Scientist: The target is a polymerase beta nucleotidyltransferase domain-containing protein from Pseudomonadota.

Its sequence is: MNNIQALIQKIVATITKTSSVQKIILFGSRARGDAEERSDLDIAIMAPEISDREWLEICDRIEKTDTLLTIDLVRYDTAGNKFQEKIKQEGIVIYERH

The starting minibinder is: NNEAKEERYIEKIERKIDRIKRLLKMLRKLHEEFRESDEDDEEEEEKIEKKLFKFLDKQMKQIRELLRKLKEAQQ

Backbone model:
């Protein structure tokens, strides 16, 4: 498992400590395949039942992750329709609850 | 190319602006709840407020950096 895949697995584990998370989607350059070494980690979280407090807890946990990379979390359910479609088109589902 | 990079930077800035708006709405809601309660959990509400300000500051710093990159891409 390389460094980026190990980091992604750690991020998924951190996010899914919150039971209301249904799906996690990697998007952006790392999903498109044109990422550079220092490219952001763009992560969308589908959690239609998540509370604001739970969302903030996820954000706080992720900020404490030991990495030099910027992790950009998107709350999918409050994103605009155009951005949701972009995430659906280019995204890679990296976690799905079932 | 530079035009594609510029559009990606603009999109990221727009996303962070939207995120700031949502964080401010959360802050308003927290202040309304706090005003209604003299409860023992005042310490927890202060912790949440500190997190909100921390995240707001982070978004502002990231926008400033994205603006710098946008200017560089336009050269």
């Amino acid at each position: 498992m390389n460094n980026i895949q190990a980091l992604i697995q750690k991020i998924v584990a951190t996010i899914t400590k919150t039971s209301s998370v249904q799906k996690i989607i990697l998007f952006g350059s790392r999903a498109r395949g044109d990422a550079e070494e220092r490219s952001d980690l763009d992560i969308a979280i589908m959690a239609p039942e998540i509370s604001d407090r739970e969302w903030l807890e996820i954000c706080d946990r992720i900020e404490k992750t030991d990495t030099l990379l910027t992790i950009d979390l998107v709350r999918y359910d409050t994103a605009g329709n155009k951005f949701q479609e972009k995430i659906k088109q280019e995204g890679i589902v990296i976690y799905e609850r079932h | 190319n530079n035009e594609a990079k510029e559009e990606r930077y603009i999109e990221k800035i727009e996303r962070k602006i939207d995120r700031i708006k949502r964080l401010l709405k959360m802050l308003r809601k927290l202040h309304e709840e706090f005003r209604e309660s003299d409860e023992d959990d005042e310490e927890e509400e202060e912790k949440i407020e500190k997190k909100l300000f921390k995240f707001l500051d982070k978004q502002m710093k990231q926008i400033r950096e994205l603006l710098r990159k946008l200017k560089e891409a336009q050269q």

Colleague: All structures and outcomes here are computed predictions, not measurements.

Scientist: Would you expect leucine in place of Glu11, phenylalanine in place of Ile48 and arginine in place of Gln62 to help this binder engage the target?

Colleague: No, they should greatly hinder engagement. Originally, Glu11 on the binder's first helix forms a salt bridge with target Lys86, while Ile48 on the second rests against target Arg53 and Gln62 grazes target Thr70. The variant cannot be placed reliably, and no single replacement can be blamed.

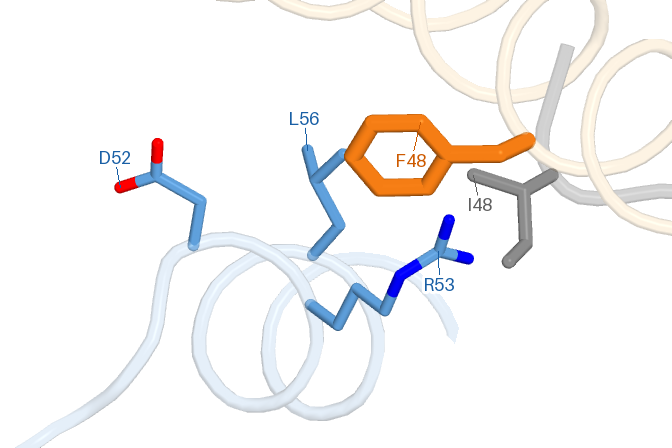
Phenylalanine in place of Ile48, with the old side chain gray, the new one orange, and target Asp52, Arg53 and Leu56 blue. Dashes in these pictures mark polar contacts in a single prediction; only those that persist from model to model count as bonds in the text.

Scientist: Is lysine in place of Arg35 an upgrade or a downgrade for binding?

Colleague: Neither; the prediction is a sideways move. Both side chains are positive, and neither keeps contact with the target from this first-helix position.

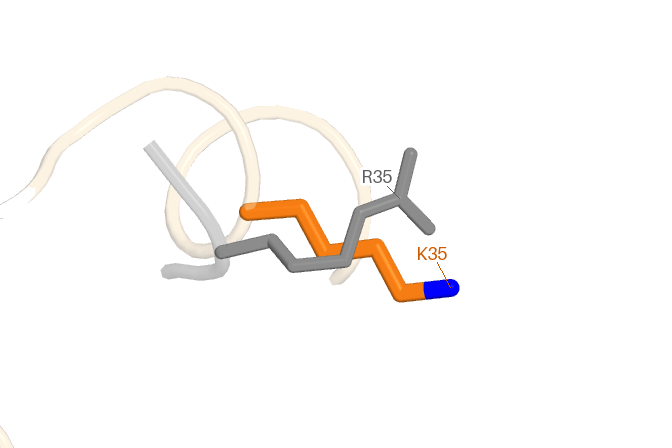
Lysine in place of Arg35, with no target residue close enough to draw.

Scientist: Does the variant with tyrosine in place of Arg8, glutamate in place of Met26 and aspartate in place of Glu44 bind more poorly than the baseline?

Colleague: Yes, predicted binding is far poorer, with no dependable bound arrangement. Baseline Arg8 pairs with target Asp34, Glu44 brushes target Arg53, and Met26 lies against target Asp52 and Leu56. Glutamate may suit that acidic and greasy spot badly, though its effect is not isolated.

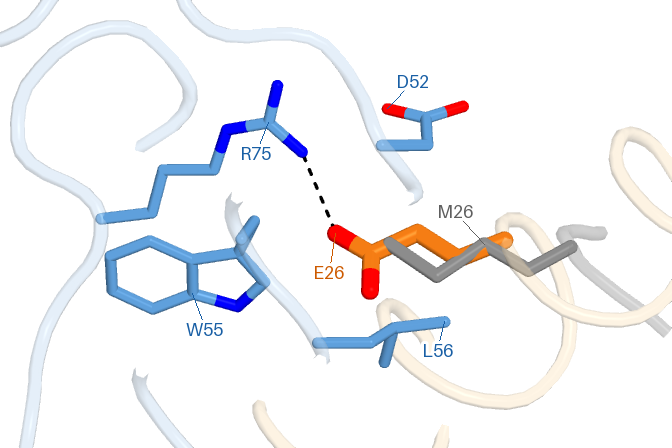
Glutamate in place of Met26, with target Asp52, Trp55, Leu56 and Arg75.

Scientist: If we introduce phenylalanine in place of Glu11, should we expect the binder to improve?

Colleague: No, expect a decline. The ring settles against target Phe83 and Lys86 but gives up the salt bridge to that lysine. The added packing apparently does not compensate for removing the acid.

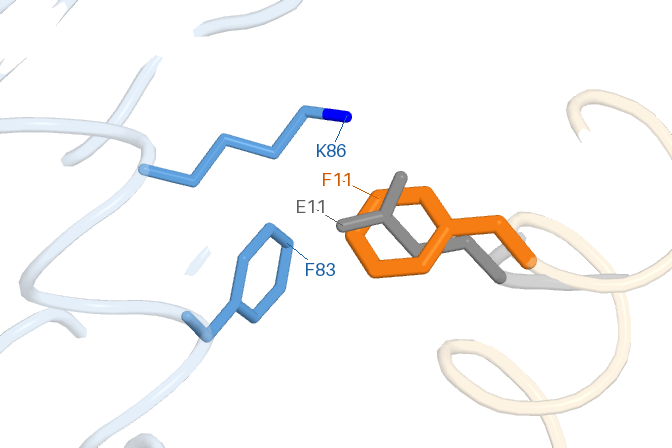
Phenylalanine in place of Glu11, with target Phe83 and Lys86.

Scientist: Would you expect aspartate in place of Arg8 and tyrosine in place of Leu23 to destabilise the complex?

Colleague: No, the complex is predicted to be stabilised, and both first-helix replacements enter the baseline. Arg8 pairs with target Asp34 but sits near the like charge of target Arg32, whereas Asp8 forms a salt bridge with Arg32. Leu23 skims target Leu56, and Tyr23 extends that light contact to target Trp55 and Cys59. Relieving repulsion plausibly helps, but either replacement could be responsible.

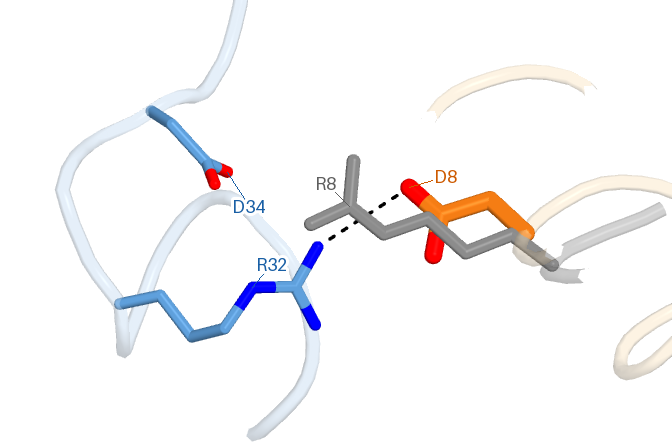
Aspartate in place of Arg8, with target Arg32 and Asp34.

Scientist: How do histidine in place of Lys16 and tyrosine in place of Arg22 affect recognition of the target?

Colleague: Predicted recognition suffers. Histidine, usually neutral, loses Lys16's salt bridge to target Asp72. Tyr22 trades arginine's hydrogen bonds with target Thr78 for others with target Asp52 and Arg75, and leans on target Trp55. Second-helix contacts shift too, and the gains seem not to cover the losses.

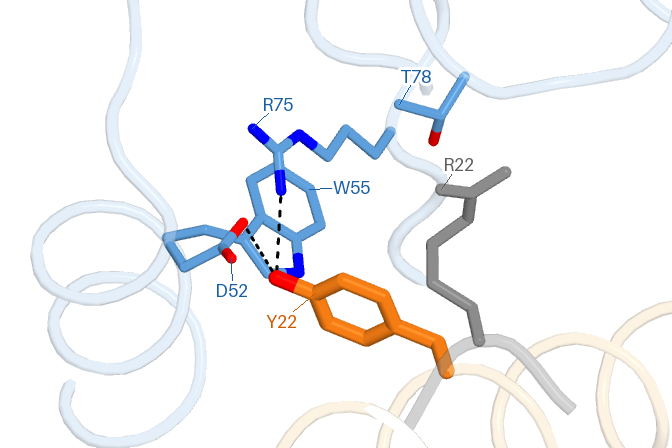
Tyrosine in place of Arg22, with target Asp52, Trp55, Arg75 and Thr78.

Scientist: Would phenylalanine in place of Met26, leucine in place of Glu44 and methionine in place of Lys51 help engagement?

Colleague: No, they are expected to hinder it severely. Baseline Met26 meets target Asp52, while Glu44 grazes target Arg53 and Lys51 grazes target Glu57 and Asp60. The variant has no trustworthy placement, so its contacts cannot explain the decline.

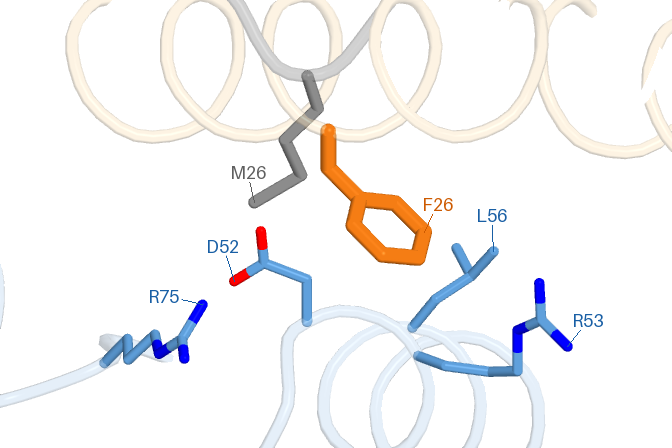
Phenylalanine in place of Met26, with target Asp52, Arg53, Leu56 and Arg75.

Scientist: Is arginine in place of Lys47 an upgrade or a downgrade?

Colleague: Neither, by prediction. This second-helix position makes no lasting target contact with either side chain. Binder Lys58 loses its salt bridge to target Glu63, at no evident cost.

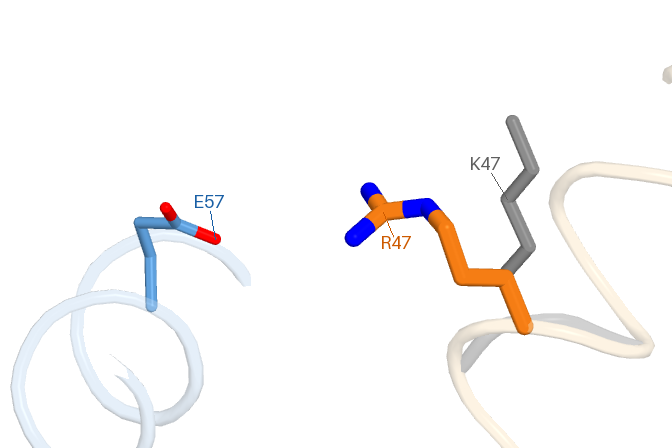
Arginine in place of Lys47, with target Glu57.

Scientist: Is binding poorer with arginine in place of Lys12, alanine in place of Lys51 and methionine in place of Phe55?

Colleague: No, modelled binding is comparable, so the baseline stays. On the first helix, Arg12 keeps the salt bridge to target Asp40 and adds others to target Asp42 and Asp72. On the second, Ala51 only brushes target Leu56, and Met55 makes glancing contacts where Phe55 presses against target Leu56, Cys59 and Asp60. Gains and losses may cancel.

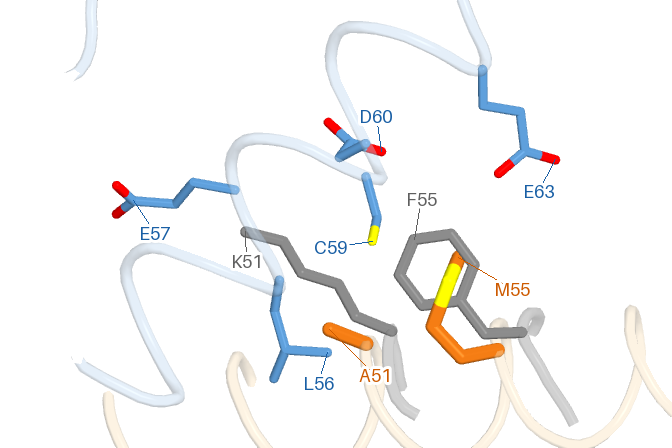
Methionine in place of Phe55 and alanine in place of Lys51, with target Leu56, Glu57, Cys59, Asp60 and Glu63.

Scientist: With valine in place of Arg15 and phenylalanine in place of Tyr23, should we expect improvement?

Colleague: No, expect a steep decline, with no reliable bound structure. Baseline Arg15, on the first helix, bridges to target Asp42 and Asp72 and lies against target Phe27 and Phe83. Valine lacks both the charge and the reach, which probably matters more than the hydroxyl of the lightly touching Tyr23, although the effects are not separated.

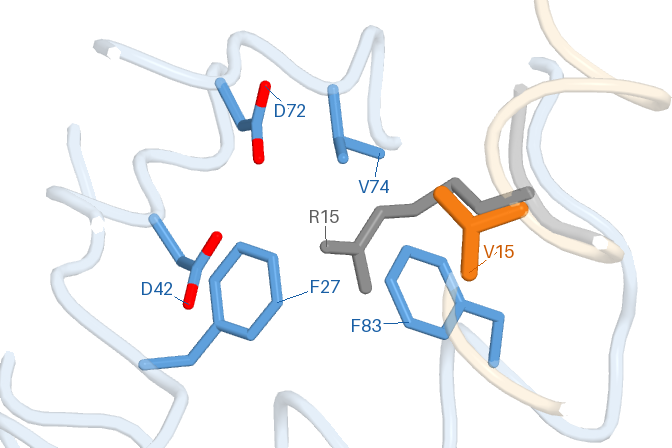
Valine in place of Arg15, with target Phe27, Asp42, Asp72, Val74 and Phe83.

Scientist: Would leucine in place of Lys51 destabilise the complex?

Colleague: No, the computed complex is more stable, and Leu51 joins the baseline. Lysine only skims target Glu57 and Asp60, whereas leucine fits against Asp60, and binder Glu44 now rests on target Arg53. Despite the nearby acids, packing seems to count for more than positive charge here.

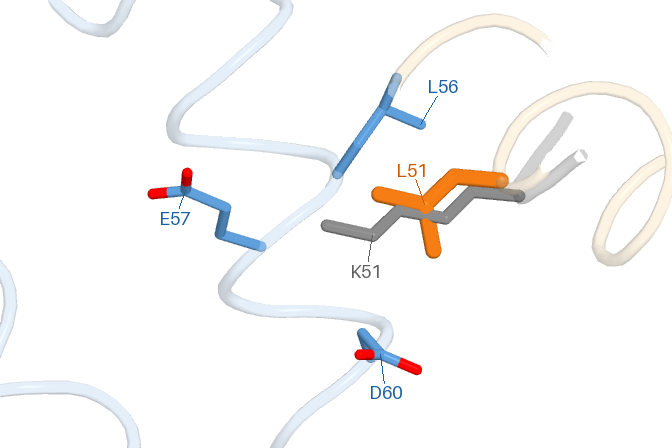
Leucine in place of Lys51, with target Leu56, Glu57 and Asp60.

Scientist: What does alanine in place of Leu52 do to recognition?

Colleague: Recognition is predicted to suffer. The binder's second-helix Leu52 nestles against target Leu56, which alanine scarcely reaches. Binder Phe55 also loses its packing there, while Leu51 gains some. That hydrophobic patch appears to need more bulk than a methyl group offers.

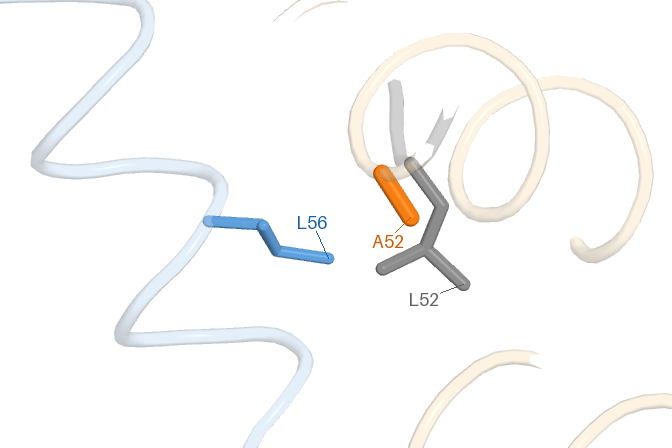
Alanine in place of Leu52, with target Leu56.

Scientist: Would you expect valine in place of Ile48 to help engagement?

Colleague: No, modelled engagement seems unaffected, and Ile48 stays. Isoleucine lies against target Arg53, while the shorter valine just grazes it and target Leu56. Binder Arg15 also gains contact with target Phe27, so the lost packing may be minor or offset.

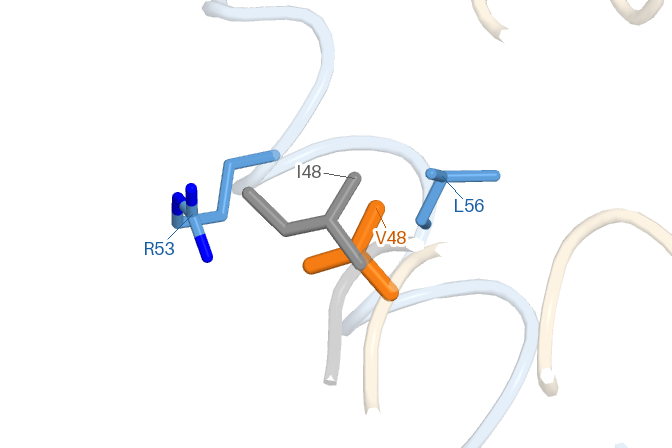
Valine in place of Ile48, with target Arg53 and Leu56.

Scientist: Is the variant with isoleucine in place of Leu51, leucine in place of Phe55 and methionine in place of Gln62 an upgrade or a downgrade?

Colleague: A predicted upgrade, and it becomes the baseline. Ile51 adds target Leu56 to its contact with Asp60, Leu55 keeps only target Cys59, and Met62 lies across target Thr70 and Asp72, where glutamine hardly reaches Thr70. Binder Lys58 gains a hydrogen bond to the backbone of target Ile71, and Asp8 takes over target Lys86 from Glu11. A better second-helix fit may outweigh salt bridges lost by binder Lys12 and Arg15.

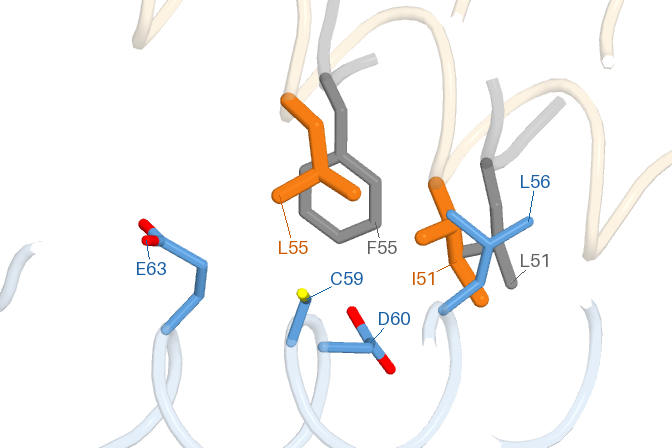
Leucine in place of Phe55 and isoleucine in place of Leu51, with target Leu56, Cys59, Asp60 and Glu63.

Scientist: Does proline in place of Lys54 make binding poorer than the baseline's?

Colleague: Yes, far poorer in the prediction. Lysine's salt bridge to target Asp60 disappears, and proline holds no steady contact. Lacking a backbone amide hydrogen, proline probably also disrupts the second helix.

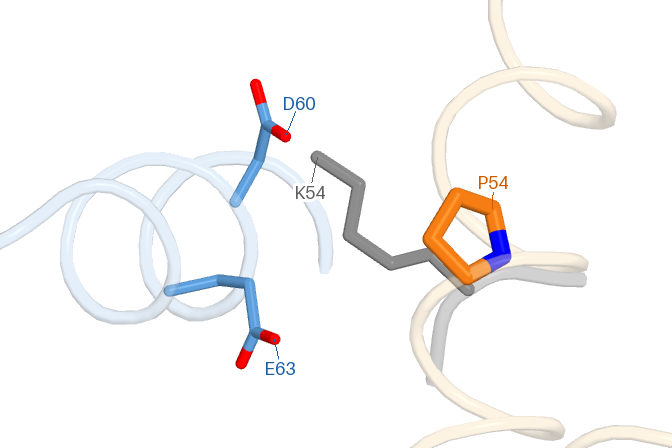
Proline in place of Lys54, with target Asp60 and Glu63.

Scientist: If we introduce phenylalanine in place of Glu11 on this baseline, should we expect improvement?

Colleague: No, expect a large decline. Glu11 now has no steady target contact, so losing its own salt bridge cannot be the cause. The ring again meets target Phe83 and Lys86, and binder Asp8 loses its bridge to that lysine, although Arg15 gains bridges elsewhere. On both baselines, phenylalanine may be depriving Lys86 of an acidic partner.

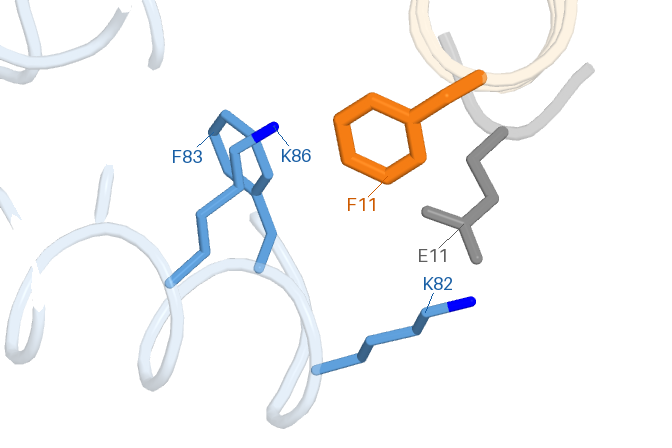
Phenylalanine in place of Glu11, with target Lys82, Phe83 and Lys86.

Scientist: Would phenylalanine in place of Leu55 destabilise the complex?

Colleague: Yes, the modelled complex is greatly destabilised. The ring reaches beyond target Cys59 to Asp60 and Glu63, but binder Lys58 loses its hydrogen bond to target Ile71, Met62 leaves target Thr70, and target Lys86 switches back to Glu11. This isolated reversal favors leucine alongside Ile51 and Met62, perhaps because the ring's bulk keeps neighbouring residues from seating.

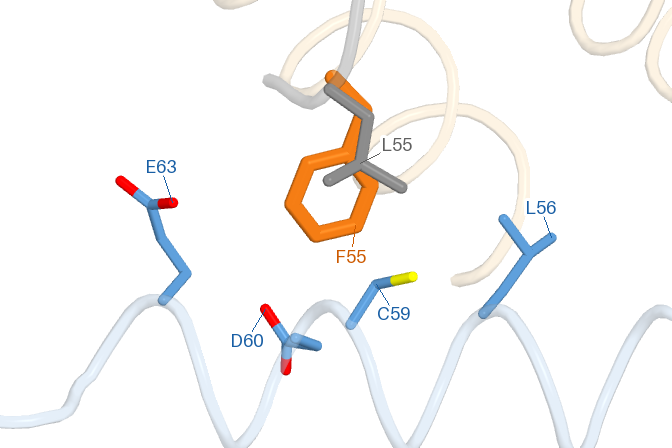
Phenylalanine in place of Leu55, with target Leu56, Cys59, Asp60 and Glu63.

Scientist: Which design is best overall?

Colleague: The one carrying Asp8, Tyr23, Ile51, Leu55 and Met62. It is predicted to bind far better than the start, with a confidently modelled interface.

Its sequence is: NNEAKEEDYIEKIERKIDRIKRYLKMLRKLHEEFRESDEDDEEEEEKIEKILFKLLDKQMKMIRELLRKLKEAQQ

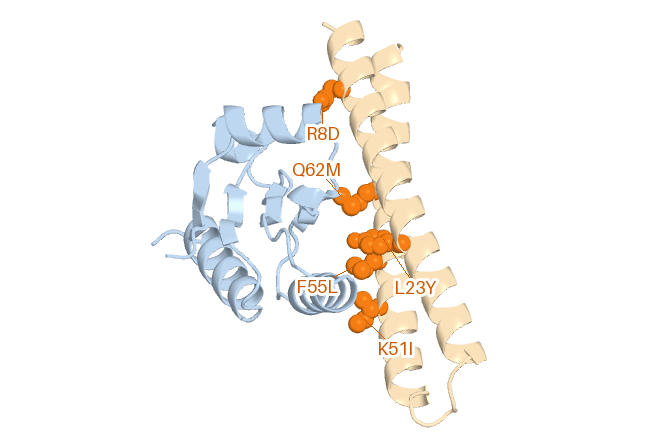
The final complex, with the target pale blue, the binder pale orange and side chains that differ from the start as orange spheres.

Scientist: What does this target want from a binder?

Colleague: On the binder's first helix, the predictions favor an acid that can pair with target Lys86, supplied by Asp8, and long positive side chains: Arg15 against target Phe83, Lys16 and Arg19 at target Asp72, and Arg22 at target Thr78. Support for these comes from contacts and combined replacements, so their individual worth is uncertain.

Around target Leu56, they favor hydrophobic packing from binder Tyr23, Met26, Ile51 and Leu52. Along the second helix, they favor a modest aliphatic side chain at 48 beside target Arg53, and leucine at 55 on target Cys59 together with methionine at 62 on target Thr70. Binder Glu44, Lys54 and Lys58 complement the charges of target Arg53, Asp60 and Glu63, respectively.

They disfavor phenylalanine at binder position 11, alanine at 52, proline at 54, and phenylalanine at 55 once Ile51 and Met62 are present. Variants replacing Arg15 or Met26 also fare much worse, though always with other replacements alongside.